# Nanobody mutants against ribosomal protein bS20

The target was bS20, a protein of the small ribosomal subunit, from Actinomycetes. The site was the acidic end of one helix, the loop after it and the start of the next helix.

Target sequence: MFEAPPLSSHEWPGERARTPTADQKDTQFDMANIKSQIKRNKQNEKAHERNKAVKTALKSAVRKFREAAETGDKETALEAGRLAAKKLDKAVSKGVIHKNQAANRKSAIAKKAASL

Starting nanobody: DVQLVESGGGLVQPGGSLRLSCAASGFTFSDYTMSWFRQAPGKEREFIGAISSSGIYAYYAVSEKGRFTISRDNSKNTLYLQMNSLRPEDTAVYYCAARDRGRDGRVESYYKYWGQGTLVTVSS

Here is the predicted structure of the unmutated complex.
């Protein structure tokens, strides 16, 4: 379905308006399409909730690394960094984050850990 | 006009407890790692422990394991040291200090701001 154009652009001298609304894009009144959209929305919501939980656990693990490193507790920071890297790898396995995101974060953790 | 002012020092008997406070002003307290140090007469200044800027994580020198607790209240711009089971060898001037994040908390040269100190005497 296409949107009506702005009204400011024409007079009505029998000039043709753009027209009607129905085409392949305008299939939203199809009951199969509506049910499919509802199903996709529910699945997206479930995936979002699972991803949020995994992302929260990742954020917590990385924070533990940063907080220990901040105080100069090298031994605790190195262990927390290993655990955070492991959780990043698992999050890639679960499809929660892209491998490039995990690689970037793991590299940052390793660089900070090496500077301790 | 940065100030760190320690208080709560005094005379205490062996086995006793004491809580020190460090009031901060003139800087954004919540952006800094905070630490306690002490200096006994005739000795070098010694690291006690550090606490992260958020207050979630504290790290202690091994020699103080289990007797001392560092905490902070960022809403009051105040750092605390709870000392329990005090011994005569804990007699020292106690200092709070502030540094930017990301450096070894044991190294004094990394600390930008220092308090004047408060004396703790543990007398038998």
């Amino acid at each position: 379905m296409f949107e009506a154009p702005p009204l400011s652009s024409h007079e009505w001298p029998g000039e043709r308006a753009r027209t009607p609304t129905a085409d392949q894009k305008d299939t939203q009144f199809d009951m199969a399409n509506i049910k499919s959209q509802i199903k996709r929305n529910k699945q997206n919501e479930k995936a979002h909730e699972r991803n949020k939980a995994v992302k929260t656990a990742l954020k917590s693990a990385v924070r533990k690394f940063r907080e220990a490193a901040e105080t100069g507790d090298k031994e605790t920071a190195l262990e927390a960094g290993r655990l955070a890297a492991k959780k990043l790898d698992k999050a890639v396995s679960k499809g929660v984050i892209h491998k490039n995101q995990a690689a970037n974060r793991k590299s940052a953790i390793a660089k900070k850990a090496a500077s301790l | 006009d940065v100030q760190l002012v320690e208080s709560g020092g005094g005379l205490v008997q062996p086995g006793g407890s004491l809580r020190l406070s460090c009031a901060a002003s003139g800087f954004t307290f919540s952006d800094y790692t905070m630490s306690w140090f002490r200096q006994a007469p005739g000795k070098e200044r010694e690291f006690i422990g550090a606490i992260s800027s958020s207050g979630i994580y504290a790290y202690y020198a091994v020699s103080e394991k289990g007797r001392f607790t560092i905490s902070r209240d960022n809403s009051k711009n105040t750092l605390y040291l709870q000392m329990n089971s005090l011994r005569p060898e804990d007699t020292a001037v106690y200092y709070c200090a502030a540094r930017d994040r990301g450096r070894d908390g044991r190294v004094e040269s990394y600390y930008k701001y220092w308090g004047q100190g408060t004396l703790v005497t543990v007398s038998s």

All structures and binding outcomes here were computed, not measured. Mutations were always in the binder, and the starting nanobody served as the first lead.

## 1. Ile56→Gly

Ile56, in CDR2, only grazed target Arg63 and Glu67. The Ile56→Gly mutant's affinity was estimated to be higher than that of the starting design. Gly56 still grazed Glu67, and the backbone of binder Tyr57 gained a hydrogen bond to that glutamate. Glycine's flexibility may have let the loop settle closer. This became the current lead.

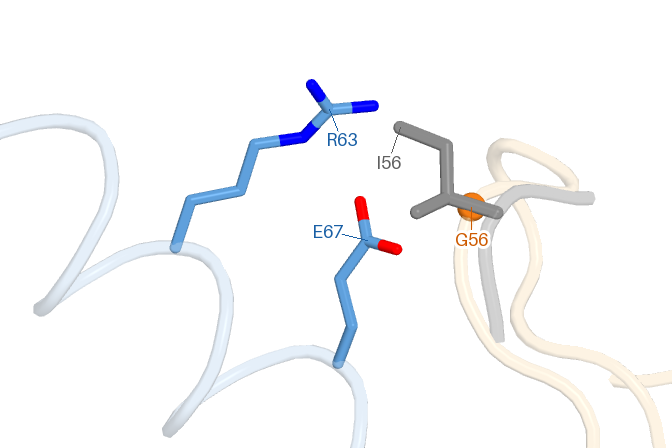
Ile56→Gly beside target Arg63 and Glu67, with the old side chain gray, the new residue orange and target residues blue. Here and below, any dashes link polar atoms that lie close in one sampled model; some don't hold up in repeat predictions, and the text doesn't count them.

## 2. Ile51→Asn/Gly102→Pro/Arg103→Leu

Ile51 in CDR2 brushed target Thr71, while Gly102 and Arg103 in CDR3 skimmed the area around target Glu70. In the model, these mutations appeared to leave binding no better or worse. All three replacements stayed marginal to the interface, and none was kept.

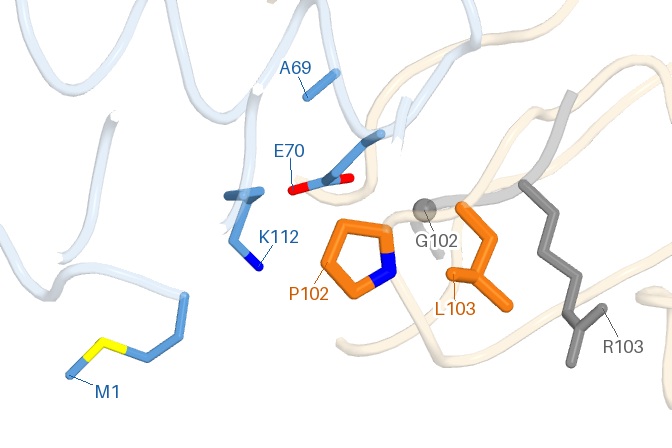
Gly102→Pro/Arg103→Leu with target Met1, Ala69, Glu70 and Lys112.

## 3. Thr33→Val

Thr33, in CDR1, hydrogen-bonded to target Glu70. With valine there, recognition was predicted to continue essentially unaltered. Val33 rested against Glu70, and binder Arg101 gained a salt bridge to the same residue, perhaps offsetting the lost hydroxyl. The current lead kept threonine.

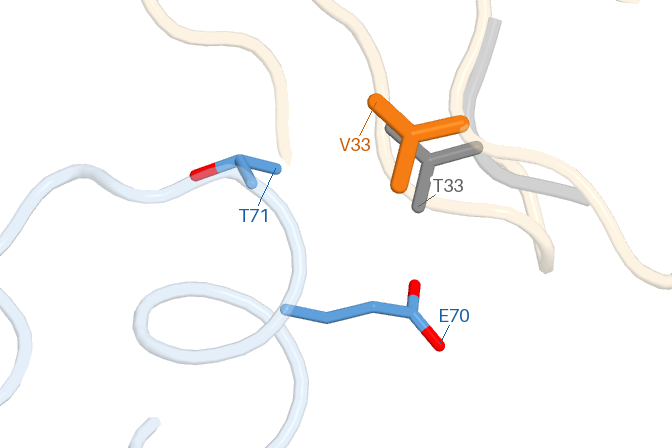
Thr33→Val beside target Glu70 and Thr71.

## 4. Tyr57→Phe/Val107→Ile/Ser109→Gly

Tyr57, in CDR2, lay across target Glu67, Ala68, Thr71, Asp73 and Thr76, hydrogen-bonding to the last two. Val107 and Ser109 in CDR3 made no lasting contact. The computed verdict was that binding worsened. Phe57 preserved the packing but lost both side-chain hydrogen bonds, a plausible cause, although the CDR3 mutations could have acted indirectly.

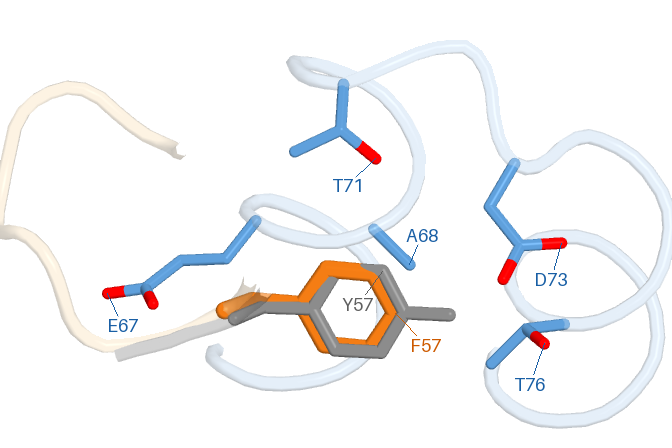
Tyr57→Phe among target Glu67, Ala68, Thr71, Asp73 and Thr76.

## 5. Ser53→Asn/Tyr59→Lys/Arg103→Asn

In CDR2, Ser53 bonded to target Glu70 through both backbone and side chain, and Tyr59 covered target Gly72 and Asp73. Arg103 was peripheral. Computed against the current lead, the outcome was negative for binding.

Lys59 formed a salt bridge with Asp73 but left Gly72, and Asn53 lacked the side-chain bond. Binder Thr33, Ser52 and Tyr57 each lost a hydrogen bond too. One new charge pair apparently could not repay that disruption.

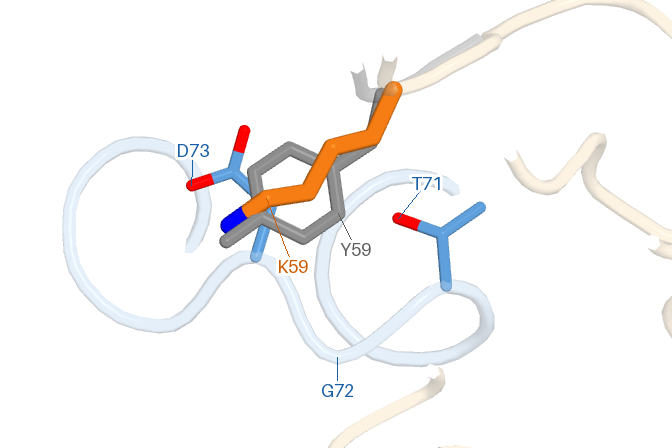
Tyr59→Lys beside target Thr71, Gly72 and Asp73.

## 6. Arg103→Ala

Arg103 lightly touched target Glu70, Thr71 and Gly72. The alanine mutant's affinity was estimated to be close to that of the current lead. Ala103 grazed target Ala69 and Glu70, and the missing positive charge seemed to matter little despite the acidic site. The mutation was not kept.

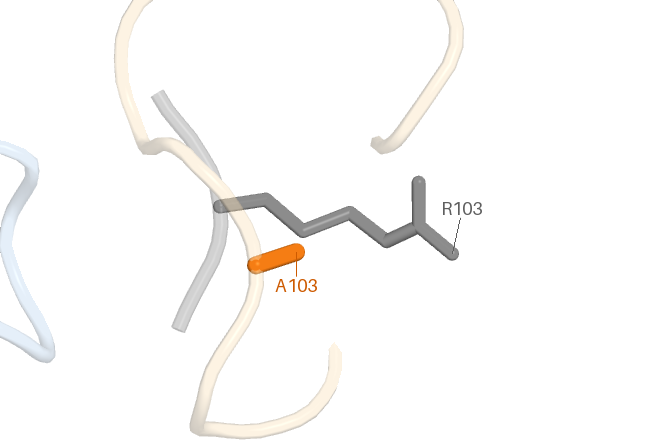
Arg103→Ala, with no target residue near enough to be drawn.

## 7. Tyr57→Thr/Arg99→Tyr/Arg101→Tyr

Tyr57 spanned the site. In CDR3, Arg99 bonded to the backbone of target Glu70 and Thr71, and Arg101 leaned on Glu70. In the model, the mutations left the nanobody far worse at binding. It could not be placed reliably, so the new contacts and each mutation's share were unknown.

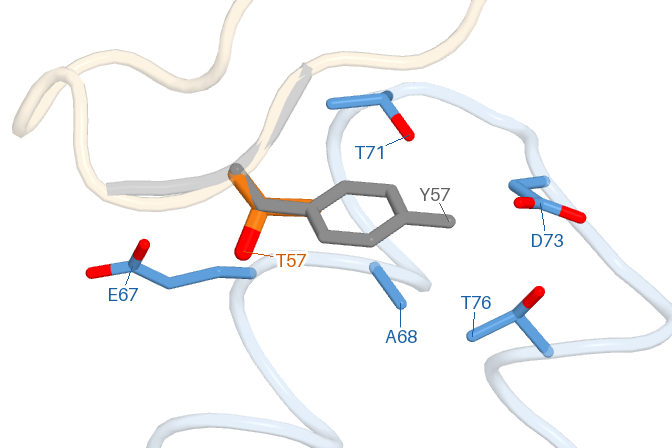
Tyr57→Thr laid onto the current lead's pose, with target Glu67, Ala68, Thr71, Asp73 and Thr76.

## 8. Tyr57→Arg

Tyr57 reached from target Glu67 to Asp73 and Thr76. With arginine substituted, recognition was predicted to deteriorate. Arg57 packed only against target Glu67 and Ala68, without tyrosine's hydrogen bonds, and binder Ser52 lost its bond to Glu67. A fitting ring seemed more useful here than a complementary charge.

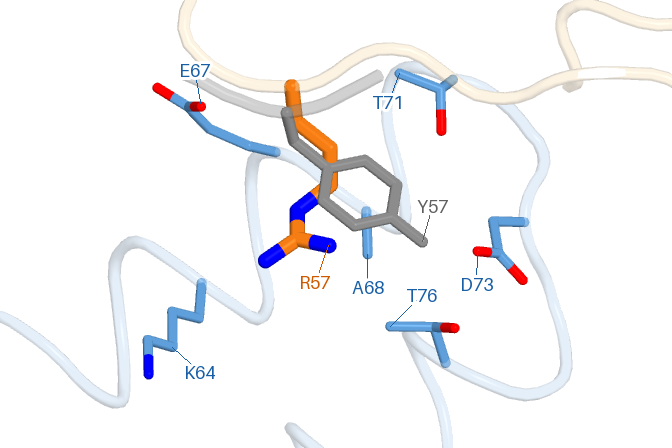
Tyr57→Arg among target Lys64, Glu67, Ala68, Thr71, Asp73 and Thr76.

## 9. Tyr59→Leu

Tyr59 rested on the target loop at Gly72 and Asp73. The modelled verdict for leucine was that binding held steady. Leu59 contacted target Thr71 and Asp73, suggesting that a nonaromatic side chain could cover this loop too. Tyrosine was retained.

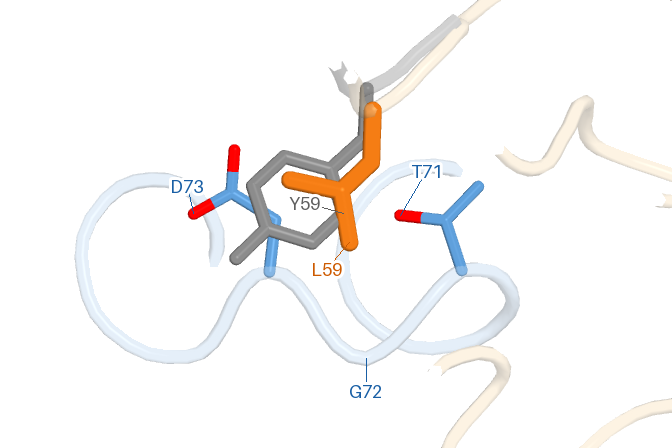
Tyr59→Leu beside target Thr71, Gly72 and Asp73.

## 10. Ser53→Asn/Ser54→Tyr/Asp104→Ala

Ser53 and Ser54 hydrogen-bonded to target Glu70 and Glu67 respectively, while Asp104 in CDR3 grazed target Gly72. Against the current lead, the computed outcome was strongly negative. No dependable binding geometry emerged. Larger residues may have crowded the glutamates, but no contacts could confirm this.

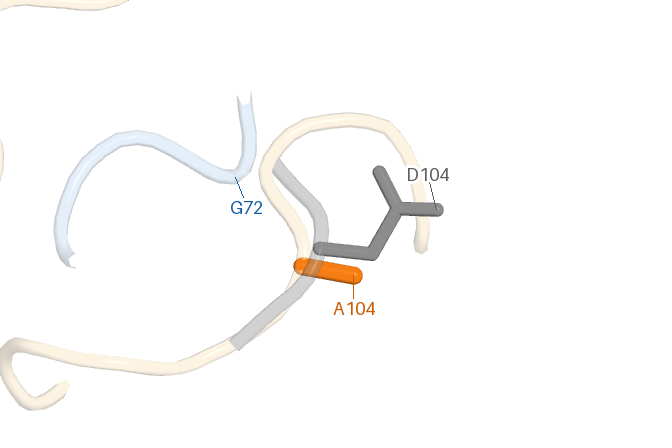
Asp104→Ala laid onto the current lead's pose, near target Gly72.

## 11. Tyr57→Thr/Arg99→Ser/Gly102→Tyr

Tyr57 supplied broad packing, Arg99 held the target backbone, and Gly102 skimmed target Ala69, Glu70 and Lys112. This mutant's affinity was estimated to be far lower than the current lead's. Its placement was uncertain, as with mutant 7. Both replaced Tyr57 and Arg99, which cast suspicion on those changes without separating them.

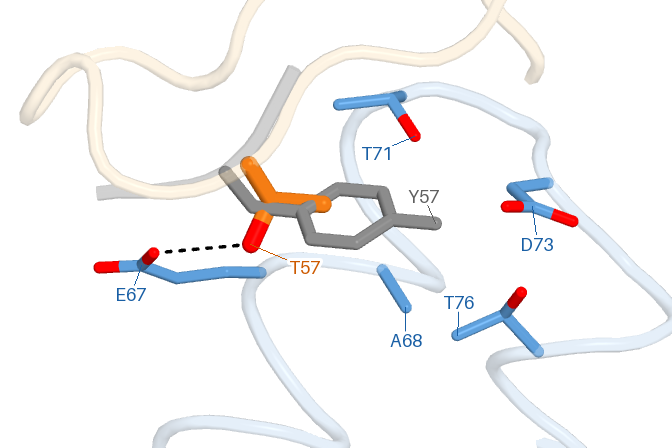
Tyr57→Thr with target Glu67, Ala68, Thr71, Asp73 and Thr76.

## 12. Arg101→Tyr

Arg101 lay against target Glu70. In the model, tyrosine appeared to leave binding about the same. Tyr101 made no persistent contact, and binder Ser52 lost its bond to target Glu67, so neither interaction seemed essential. The current lead was unchanged.

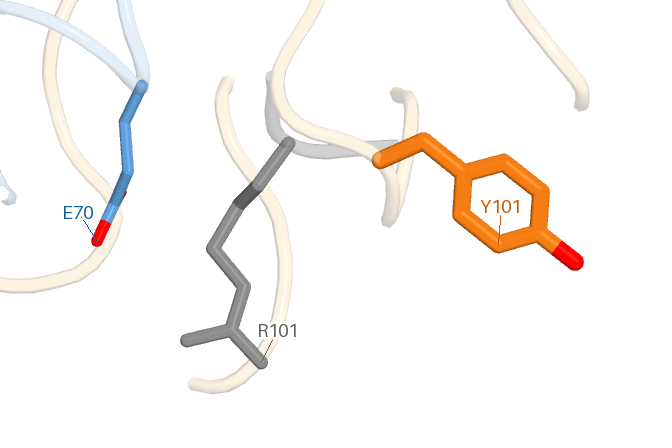
Arg101→Tyr near target Glu70.

## 13. Val107→Gly

Val107, in CDR3, had no stable contact with the target. With glycine there, recognition was predicted to improve. Gly107 made none either, but binder Asp104 gained a salt bridge to target Lys112 and packing against target Leu116. A more flexible CDR3 may have reached the target's C-terminal end more easily. This became the current lead.

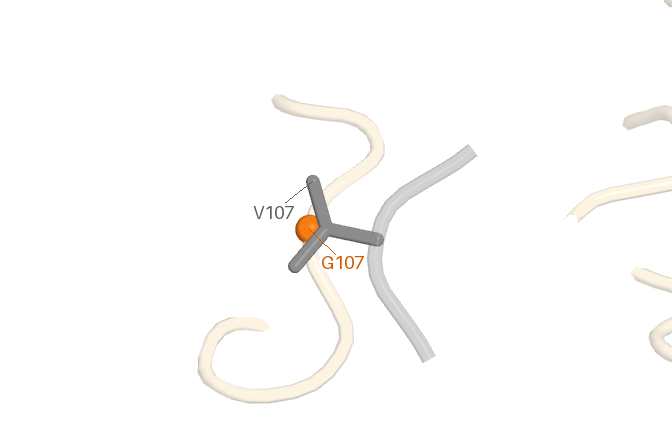
Val107→Gly, with no target residue within drawing range.

## 14. Thr33→Val/Tyr57→Phe/Asp104→Gly

Thr33 bonded to target Glu70, Tyr57 to target Asp73, and Asp104 engaged target Lys112 and Leu116. The computed verdict was that binding worsened greatly.

Those interactions vanished and the nanobody shifted, taking binder Ala50 off target Thr71 and breaking the bond from binder Arg99 to Glu70. New contacts, including a salt bridge from binder Arg106 to Asp73, apparently could not replace several polar anchors lost together.

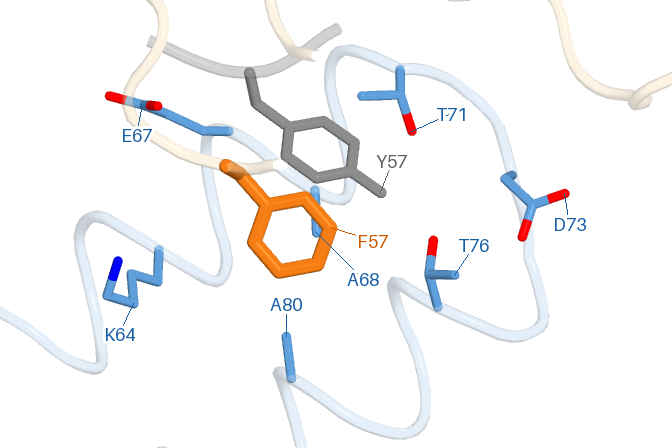
Tyr57→Phe among target residues including Glu67, Ala68, Thr71, Asp73 and Thr76.

## 15. Tyr57→His/Arg103→Ala/Arg106→Tyr

Tyr57 packed broadly and bonded to target Asp73, Arg103 had no lasting contact, and Arg106 in CDR3 rested on target Gly72. Computed against the current lead, the outcome was positive for binding.

His57, also a polar ring, kept the packing and the Asp73 bond. Tyr106 bonded to the backbone of target Ala69 and lay against target Thr71, Gly72 and Leu116, while binder Gly102 and Asp104 lost their hold on the target's C-terminal end. The wider footprint of Tyr106 was a plausible explanation, though it was not tested alone. All three mutations were carried forward.

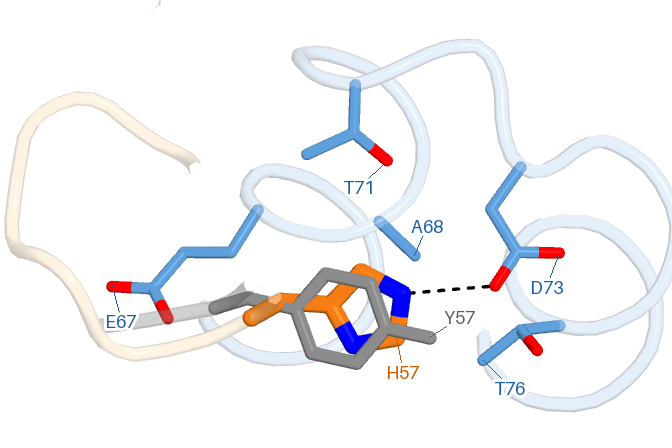
Tyr57→His among target Glu67, Ala68, Thr71, Asp73 and Thr76.

## 16. Thr33→Val

Thr33 still hydrogen-bonded to target Glu70. The valine mutant's affinity was estimated to be near that of the current lead. Val33 packed against Glu70 while binder Ser52 ceased to. As in mutant 3, the hydroxyl seemed dispensable, but threonine stayed.

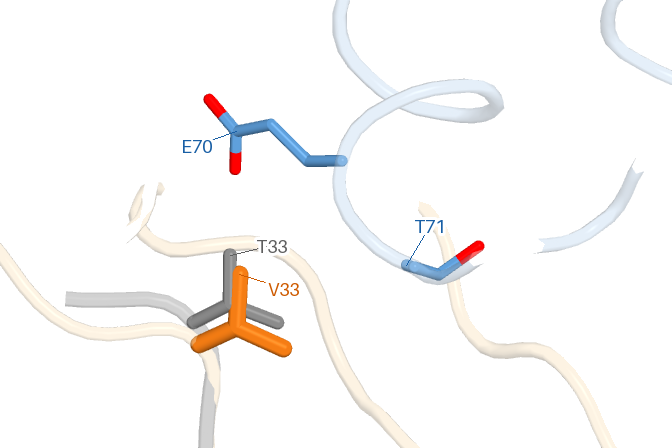
Thr33→Val next to target Glu70 and Thr71.

## 17. His57→Val

His57 covered target Glu67, Ala68, Thr71, Asp73 and Thr76 and bonded to Asp73. In the model, valine left the nanobody far worse at binding. Val57 touched only Glu67 and Ala68. It was probably too short to span the site and had no polar group to offer the aspartate.

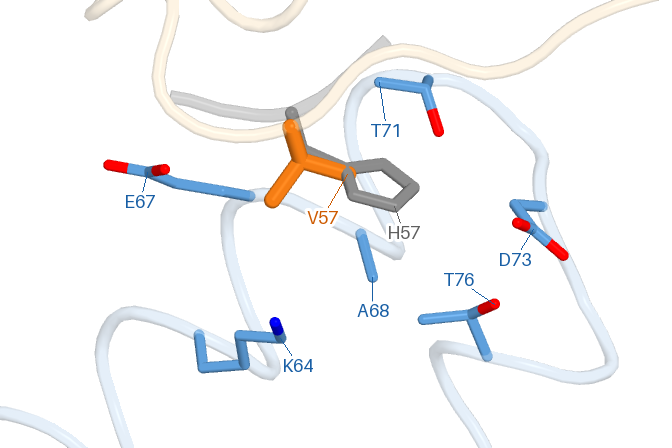
His57→Val among target Lys64, Glu67, Ala68, Thr71, Asp73 and Thr76.

## 18. Ser52→Gly/Ser53→Asp/Gly56→Leu

In CDR2, Ser52 sat against target Glu67 and Glu70, Ser53 bonded to Glu70, and Gly56 grazed Glu67. With these mutations, recognition was expected to deteriorate.

Asp53 gained a salt bridge to target Arg66 but lost the Glu70 bonds and brought its negative charge near Glu67. Gly52 and Leu56 made only glancing contact, and binder Arg99 and Arg101 lost their Glu70 interactions. Repulsion and looser packing may both have contributed.

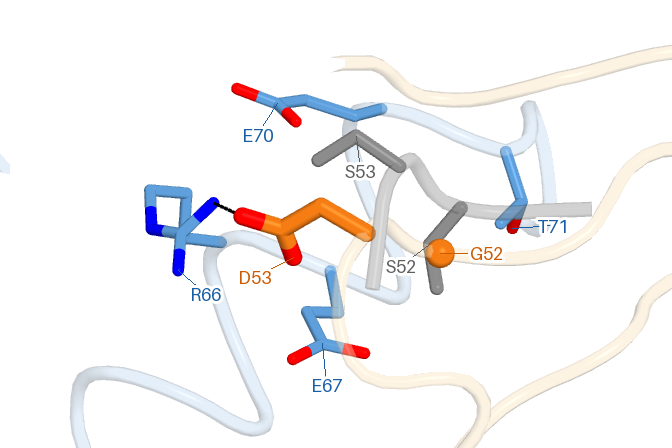
Ser52→Gly/Ser53→Asp with target Arg66, Glu67, Glu70 and Thr71.

## 19. Thr33→Ser/Ala50→Ile/His57→Phe

Thr33 bonded to target Glu70, Ala50 in CDR2 touched target Thr71, and His57 bonded to target Asp73. The computed verdict was that binding worsened.

Ser33 and Ile50 preserved their positions' contacts. Phe57 kept the packing and gained a backbone bond to target Glu67 but lost the Asp73 bond, and binder Tyr59 came off target Thr71 and Gly72. The missing bond echoed mutants 4 and 14, although crowding by Ile50 was also possible.

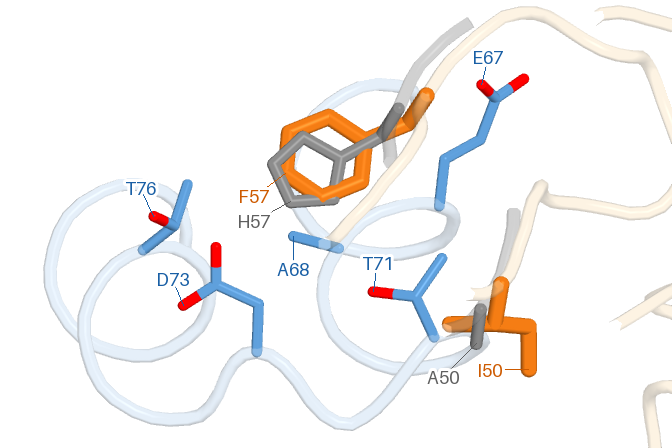
Ala50→Ile/His57→Phe with target Glu67, Ala68, Thr71, Asp73 and Thr76.

## The final design and what the target favored

Mutant 15 was best overall, carrying Ile56→Gly/Tyr57→His/Arg103→Ala/Arg106→Tyr/Val107→Gly. It was predicted to bind far better than the start, with a confidently modelled interface.

Final sequence: DVQLVESGGGLVQPGGSLRLSCAASGFTFSDYTMSWFRQAPGKEREFIGAISSSGGHAYYAVSEKGRFTISRDNSKNTLYLQMNSLRPEDTAVYYCAARDRGADGYGESYYKYWGQGTLVTVSS

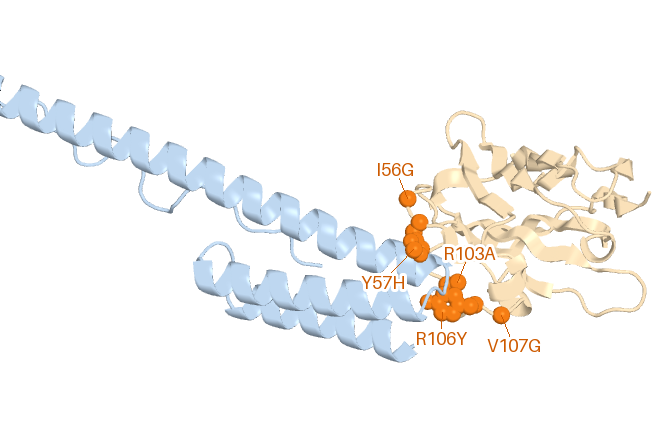
The final complex, with the target pale blue, the binder pale orange and side chains differing from the start as orange spheres.

The predictions favored a polar ring, histidine or tyrosine, at binder position 57, spanning target Glu67 to Thr76 and bonding to Asp73. In the best design, small serines at binder positions 52 to 54 met target Glu67 and Glu70, and binder Arg99 held the Glu70 backbone. Binder Ala50, Tyr59 and Tyr106 covered the surface around target Thr71, with Tyr106 extending to target Leu116. Glycine was favored at binder positions 56 and 107, probably because it helped nearby residues reach the target.

The models tolerated binder Val33, Leu59, Tyr101 and Ala103 individually. They disfavored valine or arginine at position 57, as well as every combination that put phenylalanine or threonine there, enlarged Ser53 or replaced Arg99. Charged as this site was, the predictions favored close packing and well-placed hydrogen bonds over salt bridges gained at their expense.